Scientist: The target is excinuclease ABC subunit C from Ignavibacteriota, possibly just one domain of this DNA repair protein, and the binder is a nanobody.

The target sequence is METFFTYIIFSPSKNRFYVGSTNDIQRRLNEHNSGQTKSTRPGKPWNLVFLKEFSSKSEAMKLEIKIKKRGIKRFLNDIQPG

The starting nanobody is QVQLVESGGGLVQAGGSLRLSCAVSGRISSDKYVGWFRQAPGKEREFVATIRLSNGLTLYADSVKGRFTISRDTAKNMVFLQMNSLKIEDTALYYCAVNGLSGGILTLFAEDFKYWGQGTQVTVSS

Predicted structure:
């Protein structure tokens, strides 16, 4: 069975978050940090700050959309342990 | 109650190796991550590596990739950090910690880890 991920990365130099989904988190992080993704290229290097695994692509994409709609920083505050 | 005890730290020459151990007592859910963080004097605690107990998924800080390996022994309730090719900048107090988030969620912020050990010192000399 294939595993899917929702992830959030952070750029210290740009003070920005980015959210995405992927079936291979290690490859995707390497792509961001090698400049292969135009939207994140200016913010290299990026640090992983959030990860959630799913067994389906649609569920990973649903969380990505939820995070985008909520706002990444607000979402991260929502999930802090109490 | 959950307690974590680190061991295996010490003094080692640059290029050398150490293996850290984290003994976990008490119950934690298998969907949790156990991680290693380190703190050098005057610096913030920084993420080193983490492993999800249920499936062994591992993640590493870029500064340690290819040199450090995190592993688990679920039967013994232990997590290990094998540190190879040690550098002077690896000198720090090393902590193991359990992620406090529910539902298999991971963040790599130290404040989101709930249970912490007391730490084991790693000192790398030239």
């Amino acid at each position: 069975m294939e595993t899917f991920f929702t992830y959030i990365i952070f750029s210290p130099s740009k003070n920005r978050f980015y959210v995405g989904s992927t079936n291979d988190i290690q490859r995707r992080l390497n792509e961001h940090n090698s400049g292969q993704t135009k939207s994140t290229r200016p913010g290299k290097p990026w640090n992983l700050v959030f990860l959630k695994e799913f067994s389906s692509k649609s569920e990973a994409m649903k969380l990505e959309i939820k995070i985008k709609k909520r706002g990444i920083k607000r979402f991260l505050n929502d999930i802090q342990p109490g | 109650q959950v307690q974590l005890v680190e061991s295996g730290g010490g003094l080692v020459q640059a290029g050398g190796s150490l293996r850290l151990s984290c003994a976990v007592s008490g119950r934690i859910s298998s969907d949790k991550y156990v991680g290693w963080f380190r703190q050098a004097p005057g610096k913030e605690r920084e993420f080193v590596a983490t492993i999800r107990l249920s499936n062994g998924l591992t993640l590493y800080a870029d500064s340690v990739k290819g040199r450090f390996t995190i592993s688990r022994d679920t039967a013994k309730n232990m997590v290990f950090l094998q540190m190879n090719s040690l550098k002077i900048e690896d000198t720090a107090l090393y902590y193991c910690a359990v992620n406090g988030l529910s539902g298999g969620i991971l963040t790599l912020f130290a404040e989101d880890f709930k249970y912490w050990g007391q730490g084991t010192q790693v000192t790398v000399s030239s």

Numbering runs sequentially along each chain, not by an antibody scheme. Where is the site?

Colleague: It centres on the target's strand from Asn47 to Glu53, with Phe5 and nearby helices and loops, including Ile79 to Pro81. The nanobody's CDR3 pairs with that strand through backbone hydrogen bonds, while CDR2 meets target Phe5, Leu48 and Glu53. All structures and outcomes here are computed, not measured, with binding predicted from a model's score for the interface.

Scientist: What does Asn55→Asp/Leu57→Pro do in CDR2?

Colleague: It underperforms in silico, with no reliable placement on the target. In the parent sequence, meaning the best design so far, Asn55 hydrogen-bonds to target Glu53, and Leu57 rests against Phe5 and Glu53. Aspartate may repel the glutamate and proline may distort the loop, but their effects can't be separated.

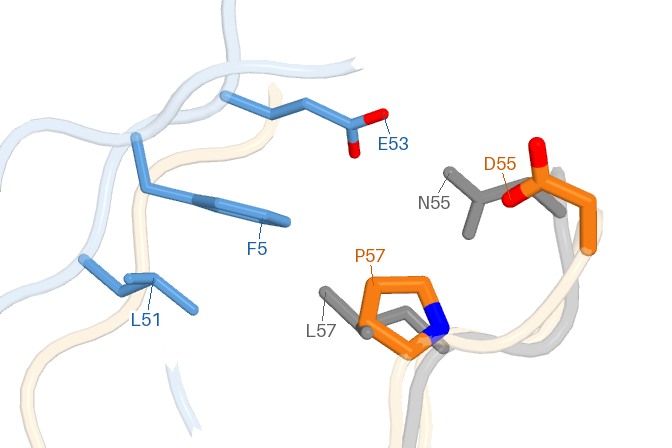
Asn55→Asp/Leu57→Pro near target Phe5, Leu51 and Glu53, with old side chains gray, new ones orange and target residues blue. Dashes in these pictures mark polar contacts in a single prediction; some don't hold up in repeat predictions, and the text doesn't count them.

Scientist: And Leu106→Tyr in CDR3?

Colleague: That is expected to be a weaker binder, and its position is uncertain. Leu106 pairs its backbone with target Leu51 and packs against that residue. A bulky phenol may not fit beside the paired strands.

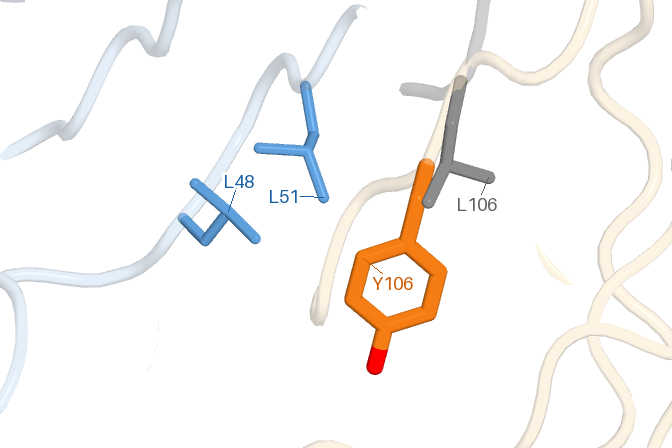
Leu106→Tyr beside target Leu48 and Leu51.

Scientist: What about Gly103→Leu/Gly104→Asp, in the same loop?

Colleague: The variant is inferior by the score and has no dependable binding geometry. Gly103 makes a backbone hydrogen bond to target Lys52, while Gly104 only grazes Leu51 and Lys52. Glycine allows bends that other residues resist, which the loop may need here.

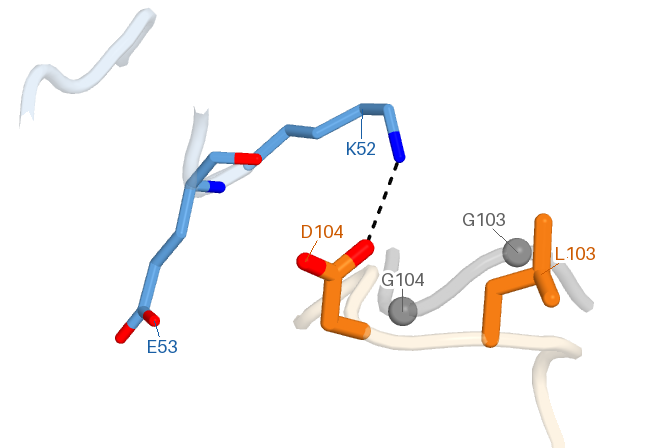
Gly103→Leu/Gly104→Asp near target Lys52 and Glu53.

Scientist: How does Tyr33→Val in CDR1 fare?

Colleague: It is predicted to be very harmful, and the model cannot settle on a complex. Tyr33 only brushes target Leu51 and Glu53, so its contacts don't explain this. Perhaps its ring supports the neighbouring binding loops.

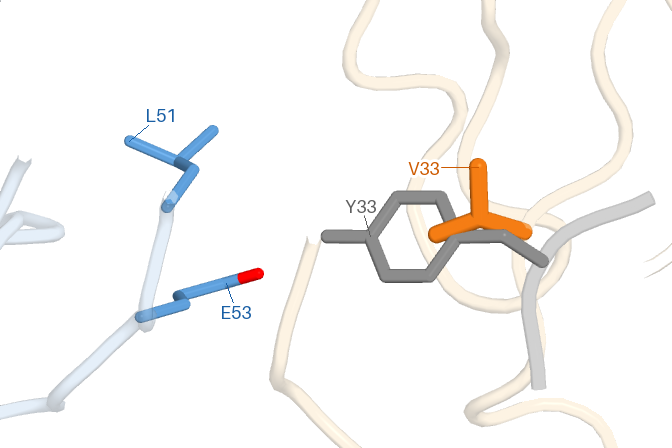
Tyr33→Val near target Leu51 and Glu53.

Scientist: Suppose we take Arg52→Phe/Gly104→Gln.

Colleague: That underperforms badly in silico, without a trustworthy pose. The binder's Arg52 forms a salt bridge with target Glu53, which phenylalanine cannot do. Glutamine also adds bulk where Gly104 lies near the target strand, so either replacement could be responsible.

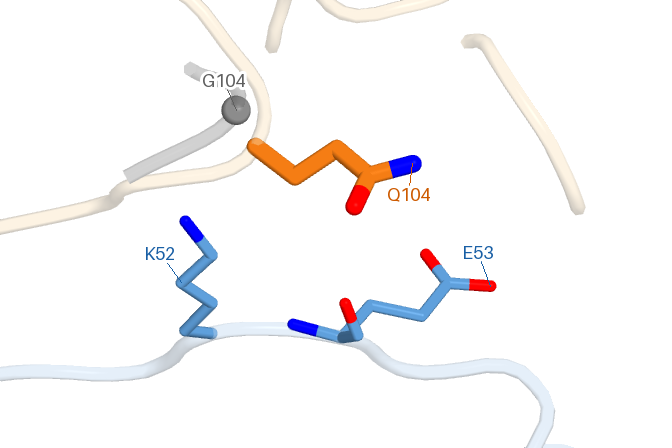
Gly104→Gln beside target Lys52 and Glu53.

Scientist: What happens with Tyr33→Phe/Leu101→Tyr?

Colleague: The pair is predicted to be harmless, about level with the parent sequence, which stays. Phe33 just skims target Glu53. In CDR3, Tyr101 covers target Ile79, Gln80 and Pro81, where leucine reaches only Pro81. Gly104 gains backbone pairing with Glu53, but Leu106 loses its packing against Leu51, so gains and losses may cancel.

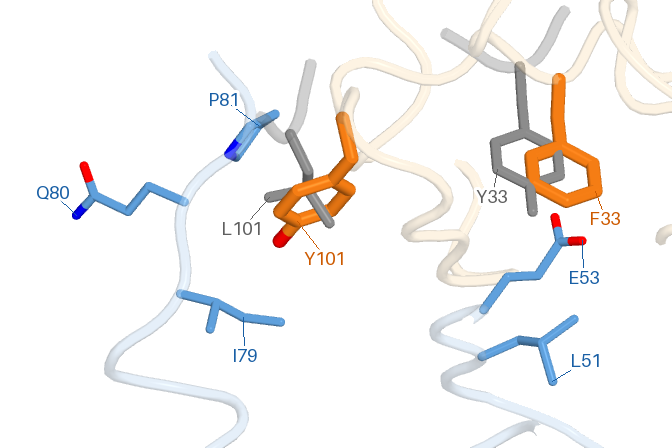
Tyr33→Phe/Leu101→Tyr with target Leu51, Glu53, Ile79, Gln80 and Pro81.

Scientist: And Arg52→Gln alone?

Colleague: By the score it is inferior, and no convincing complex emerges. Glutamine is polar but neutral, so it cannot keep the salt bridge to target Glu53. This suggests that the positive charge matters.

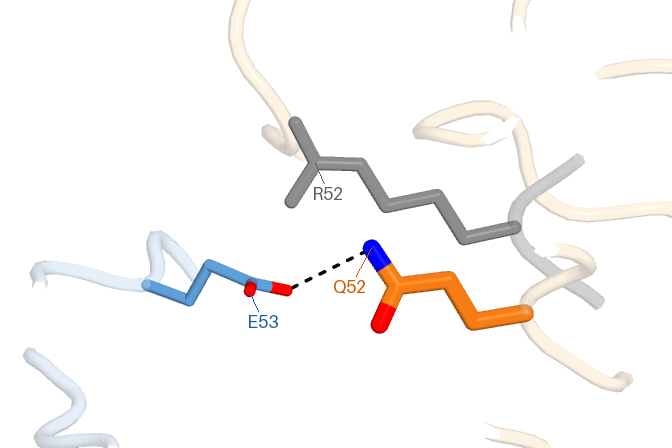
Arg52→Gln near target Glu53.

Scientist: What comes of Arg52→Lys/Leu108→Thr?

Colleague: It outperforms by a wide margin in silico and becomes the parent sequence. Lysine keeps the salt bridge to target Glu53. In CDR3, Thr108 retains backbone pairing with Val49, trades leucine's packing on Leu48 for a hydrogen bond to that residue's backbone, and nestles against Val49. Phe109 also reaches target Leu76. Threonine suits strands and offers a hydroxyl, which may help, though neither replacement is isolated.

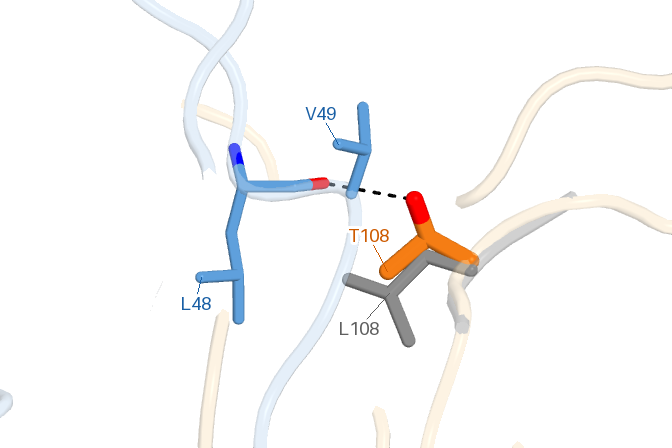
Leu108→Thr beside target Leu48 and Val49.

Scientist: From there, what does Gly104→Ser/Leu106→Thr do?

Colleague: A weaker binder is expected. Ser104 makes only glancing contact, much like glycine. Thr106 keeps backbone pairing with target Leu51 but loses leucine's packing there. Despite some new packing elsewhere, Thr58 and Thr108 lose hydrogen bonds to target Gln26 and Leu48, and Leu59 leaves Ile25. Threonine may be too short at 106, though serine could contribute.

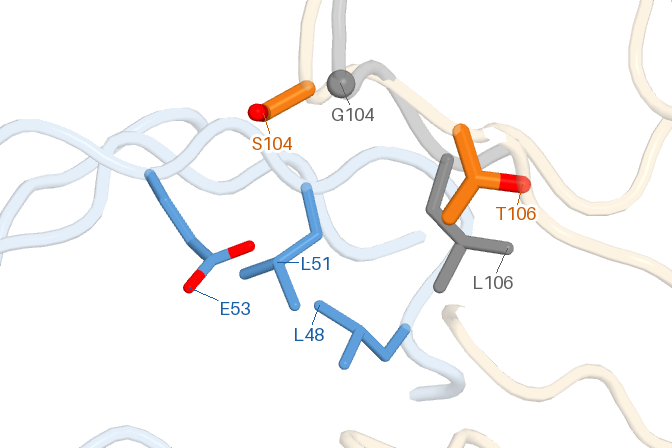
Gly104→Ser/Leu106→Thr with target Leu48, Leu51 and Glu53.

Scientist: How about Leu57→Asn?

Colleague: It is far inferior by the score. Asparagine gains a hydrogen bond to target Glu53 but gives up leucine's contact with Phe5, and Ile105 comes away from target Lys52. An amide seems a poor substitute for a hydrophobic group against that ring.

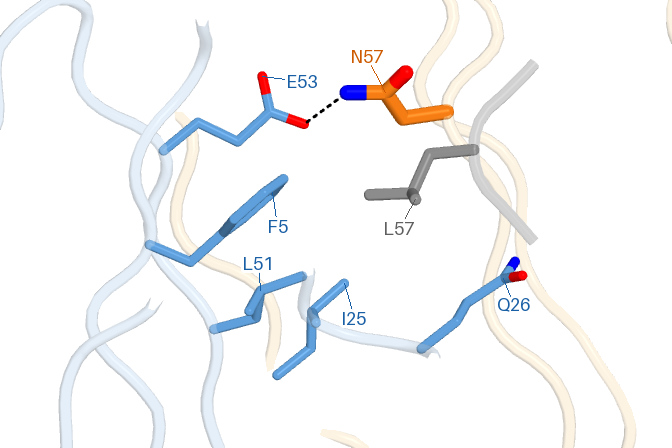
Leu57→Asn among target Phe5, Ile25, Gln26, Leu51 and Glu53.

Scientist: What is the result of Lys52→Arg/Thr108→Ile?

Colleague: The variant is expected to be a much weaker binder. Arginine still forms the salt bridge with target Glu53, and isoleucine keeps the pairing and packing with Val49. However, the hydrogen bond to Leu48's backbone disappears, as does Leu59's contact with target Ile25. That fits a role for threonine's hydroxyl, without excluding a preference for lysine at 52.

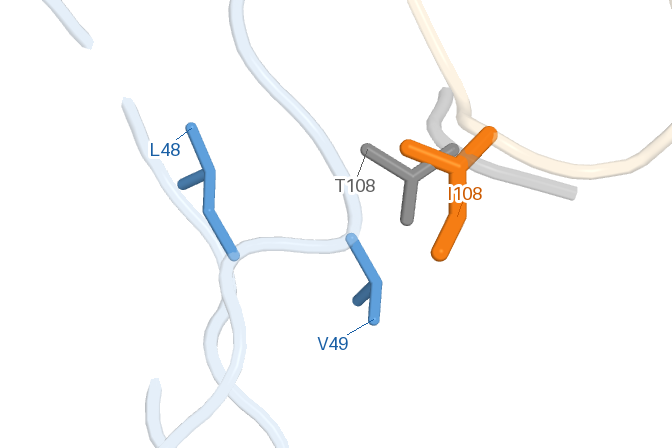
Thr108→Ile beside target Leu48 and Val49.

Scientist: And Ile105→Pro in CDR3?

Colleague: In silico, it underperforms severely. Both residues lie against target Phe50 and Lys52, so the contacts offer no explanation. Proline's rigid backbone might strain the loop next to the paired Leu106.

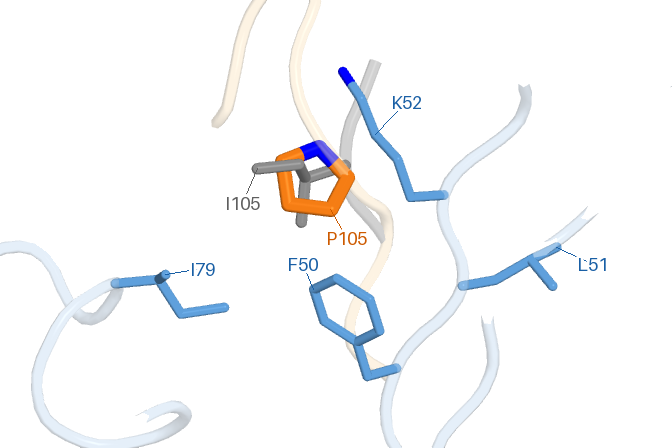
Ile105→Pro with target Phe50, Leu51, Lys52 and Ile79.

Scientist: What does Leu57→Arg give?

Colleague: That replacement is predicted to be harmful. Arginine keeps contact with target Phe5 and adds a salt bridge to Glu53, and Leu101 reaches Ile79. Yet Thr58 loses its bond to target Gln26 and Leu59 its contact with Ile25. The longer side chain may displace this part of CDR2.

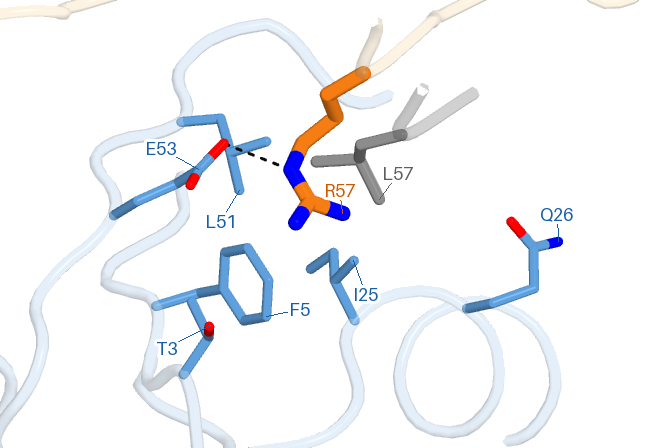
Leu57→Arg among target Thr3, Phe5, Ile25, Gln26, Leu51 and Glu53.

Scientist: What about Leu101→Phe?

Colleague: It is superior by the score and is carried forward. Leucine meets only target Pro81, whereas phenylalanine spreads over Ile79, Gln80 and Pro81. Thr108 also gains packing against target Leu48. A broad ring appears to cover this loop well, as tyrosine does in the earlier, level variant.

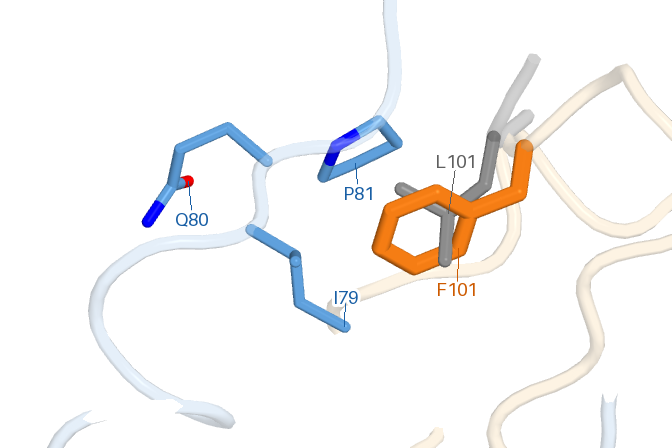
Leu101→Phe against target Ile79, Gln80 and Pro81.

Scientist: With that parent sequence, how does Leu57→Gln fare?

Colleague: It is expected to bind more weakly. Glutamine still touches target Phe5, and framework Lys65 gains a hydrogen bond to target Asn30, so no lost contact accounts for it. Together with asparagine and arginine, it suggests that position 57 prefers a nonpolar side chain.

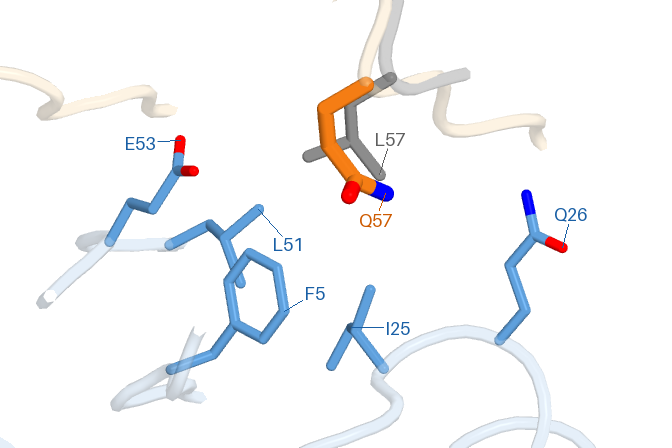
Leu57→Gln among target Phe5, Ile25, Gln26, Leu51 and Glu53.

Scientist: And Gly100→Tyr/Phe101→Pro in CDR3?

Colleague: The prediction is that it is highly harmful. Gly100 grazes target Pro81 and Gly82, and Phe101 covers Ile79 to Pro81, but neither new residue holds any lasting contact. Lys65 gains a bond to target Asn30, apparently too little to compensate. Removing the ring at 101 or reshaping the loop could explain the drop.

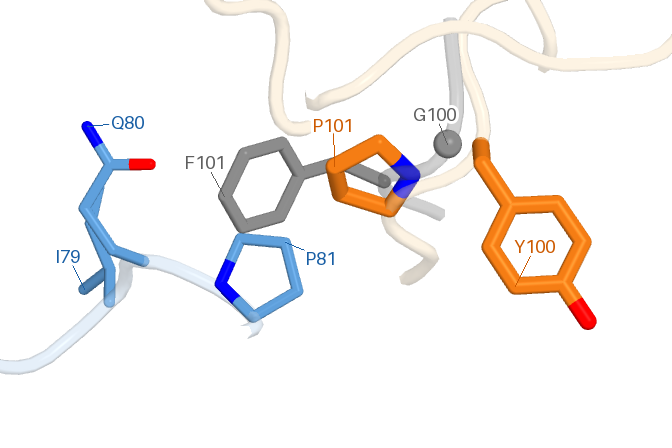
Gly100→Tyr/Phe101→Pro near target Ile79, Gln80 and Pro81.

Scientist: What does Phe101→Ile/Thr107→Met do?

Colleague: It greatly underperforms in silico. Met107 packs against target Leu76 and Ile79, improving on threonine's faint contacts. But Ile101 hardly reaches Ile79 and misses Gln80 and Pro81, while Thr108 loses its packing on Leu48. The lost aromatic coverage is a plausible cause, though methionine's own effect is unknown.

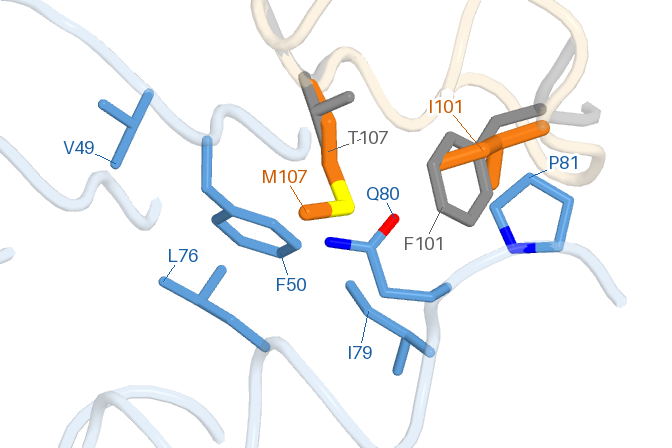
Phe101→Ile/Thr107→Met with target Val49, Phe50, Leu76, Ile79, Gln80 and Pro81.

Scientist: How does Phe101→Tyr/Phe109→Ile compare?

Colleague: By the score, it is greatly inferior. Tyr101 covers the same target loop, but in CDR3 Ile109 keeps only Val49 and loses Leu76. Thr108's backbone pairing with Val49 breaks, Leu59 leaves target Ile25, and Tyr60 and Lys65 take over contact with target Gln26 from Thr58. These changes point toward the smaller residue at 109, without clearing tyrosine.

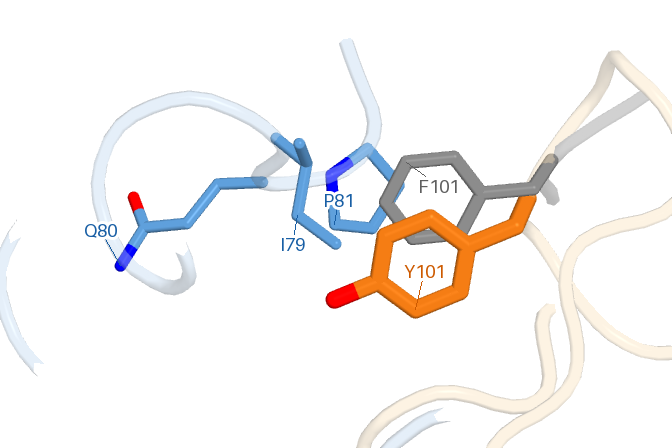
Phe101→Tyr against target Ile79, Gln80 and Pro81.

Scientist: What about Gly100→Lys/Glu111→Arg, both in CDR3?

Colleague: This is expected to be a stronger binder, and it becomes the parent sequence. Lys100 lies against target Pro81, which glycine only brushes, while neither residue at 111 has a stable target contact. Gly104 gains backbone pairing with target Glu53. Meanwhile Asn55 loses its bond to Glu53, and Thr108 and Asp112 lose packing on Leu48 and Pro81. The loop may seat more favorably, or the added positive charge may matter, but neither replacement can be credited alone.

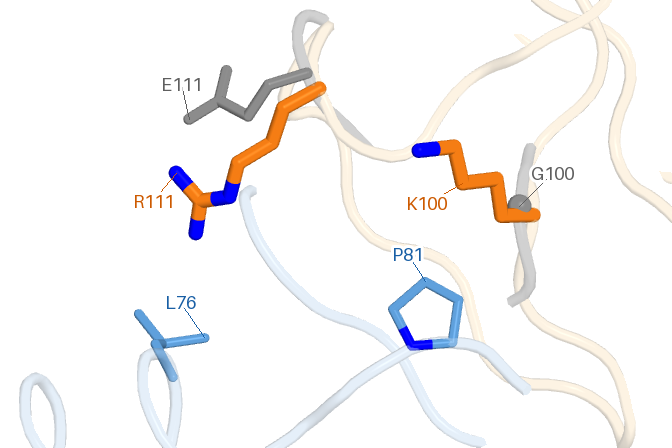
Gly100→Lys/Glu111→Arg near target Leu76 and Pro81.

Scientist: Which design is best overall?

Colleague: The one carrying Arg52→Lys/Gly100→Lys/Leu101→Phe/Leu108→Thr/Glu111→Arg. It far outperforms the start in silico, and its interface is confidently predicted.

Its sequence is QVQLVESGGGLVQAGGSLRLSCAVSGRISSDKYVGWFRQAPGKEREFVATIKLSNGLTLYADSVKGRFTISRDTAKNMVFLQMNSLKIEDTALYYCAVNKFSGGILTTFARDFKYWGQGTQVTVSS

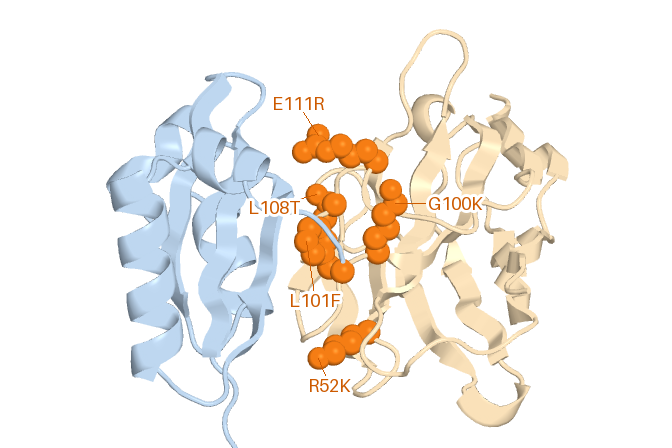
The whole final complex, with the target pale blue, the binder pale orange and side chains that differ from the start as orange spheres.

Scientist: So what does this target want from a binder?

Colleague: The predictions favor a CDR3 that pairs with the target strand, with Gly104, Leu106 and Thr108 bonding to the backbones of Glu53, Leu51 and Val49. They favor leucine at binder position 106 and isoleucine at 105, and, on evidence from paired replacements only, glycines at 103 and 104, threonine at 108 and phenylalanine at 109 to reach target Val49 and Leu76. Phenylalanine at 101 suits the target's Ile79 to Pro81 loop, with Lys100 alongside.

Outside CDR3, they favor a positive residue at 52 facing target Glu53, an aromatic ring at 33 and leucine at 57 against target Phe5. Thr58 and Leu59 hold target Gln26 and Ile25, while framework Asp62 and Lys65 bond to target Asn33 and Asn30.

They disfavor polar side chains at 57, a neutral one at 52, valine at 33, proline at 105 and tyrosine at 106. An added hydrogen bond or salt bridge is no guarantee of a predicted gain, particularly when existing packing is lost with it.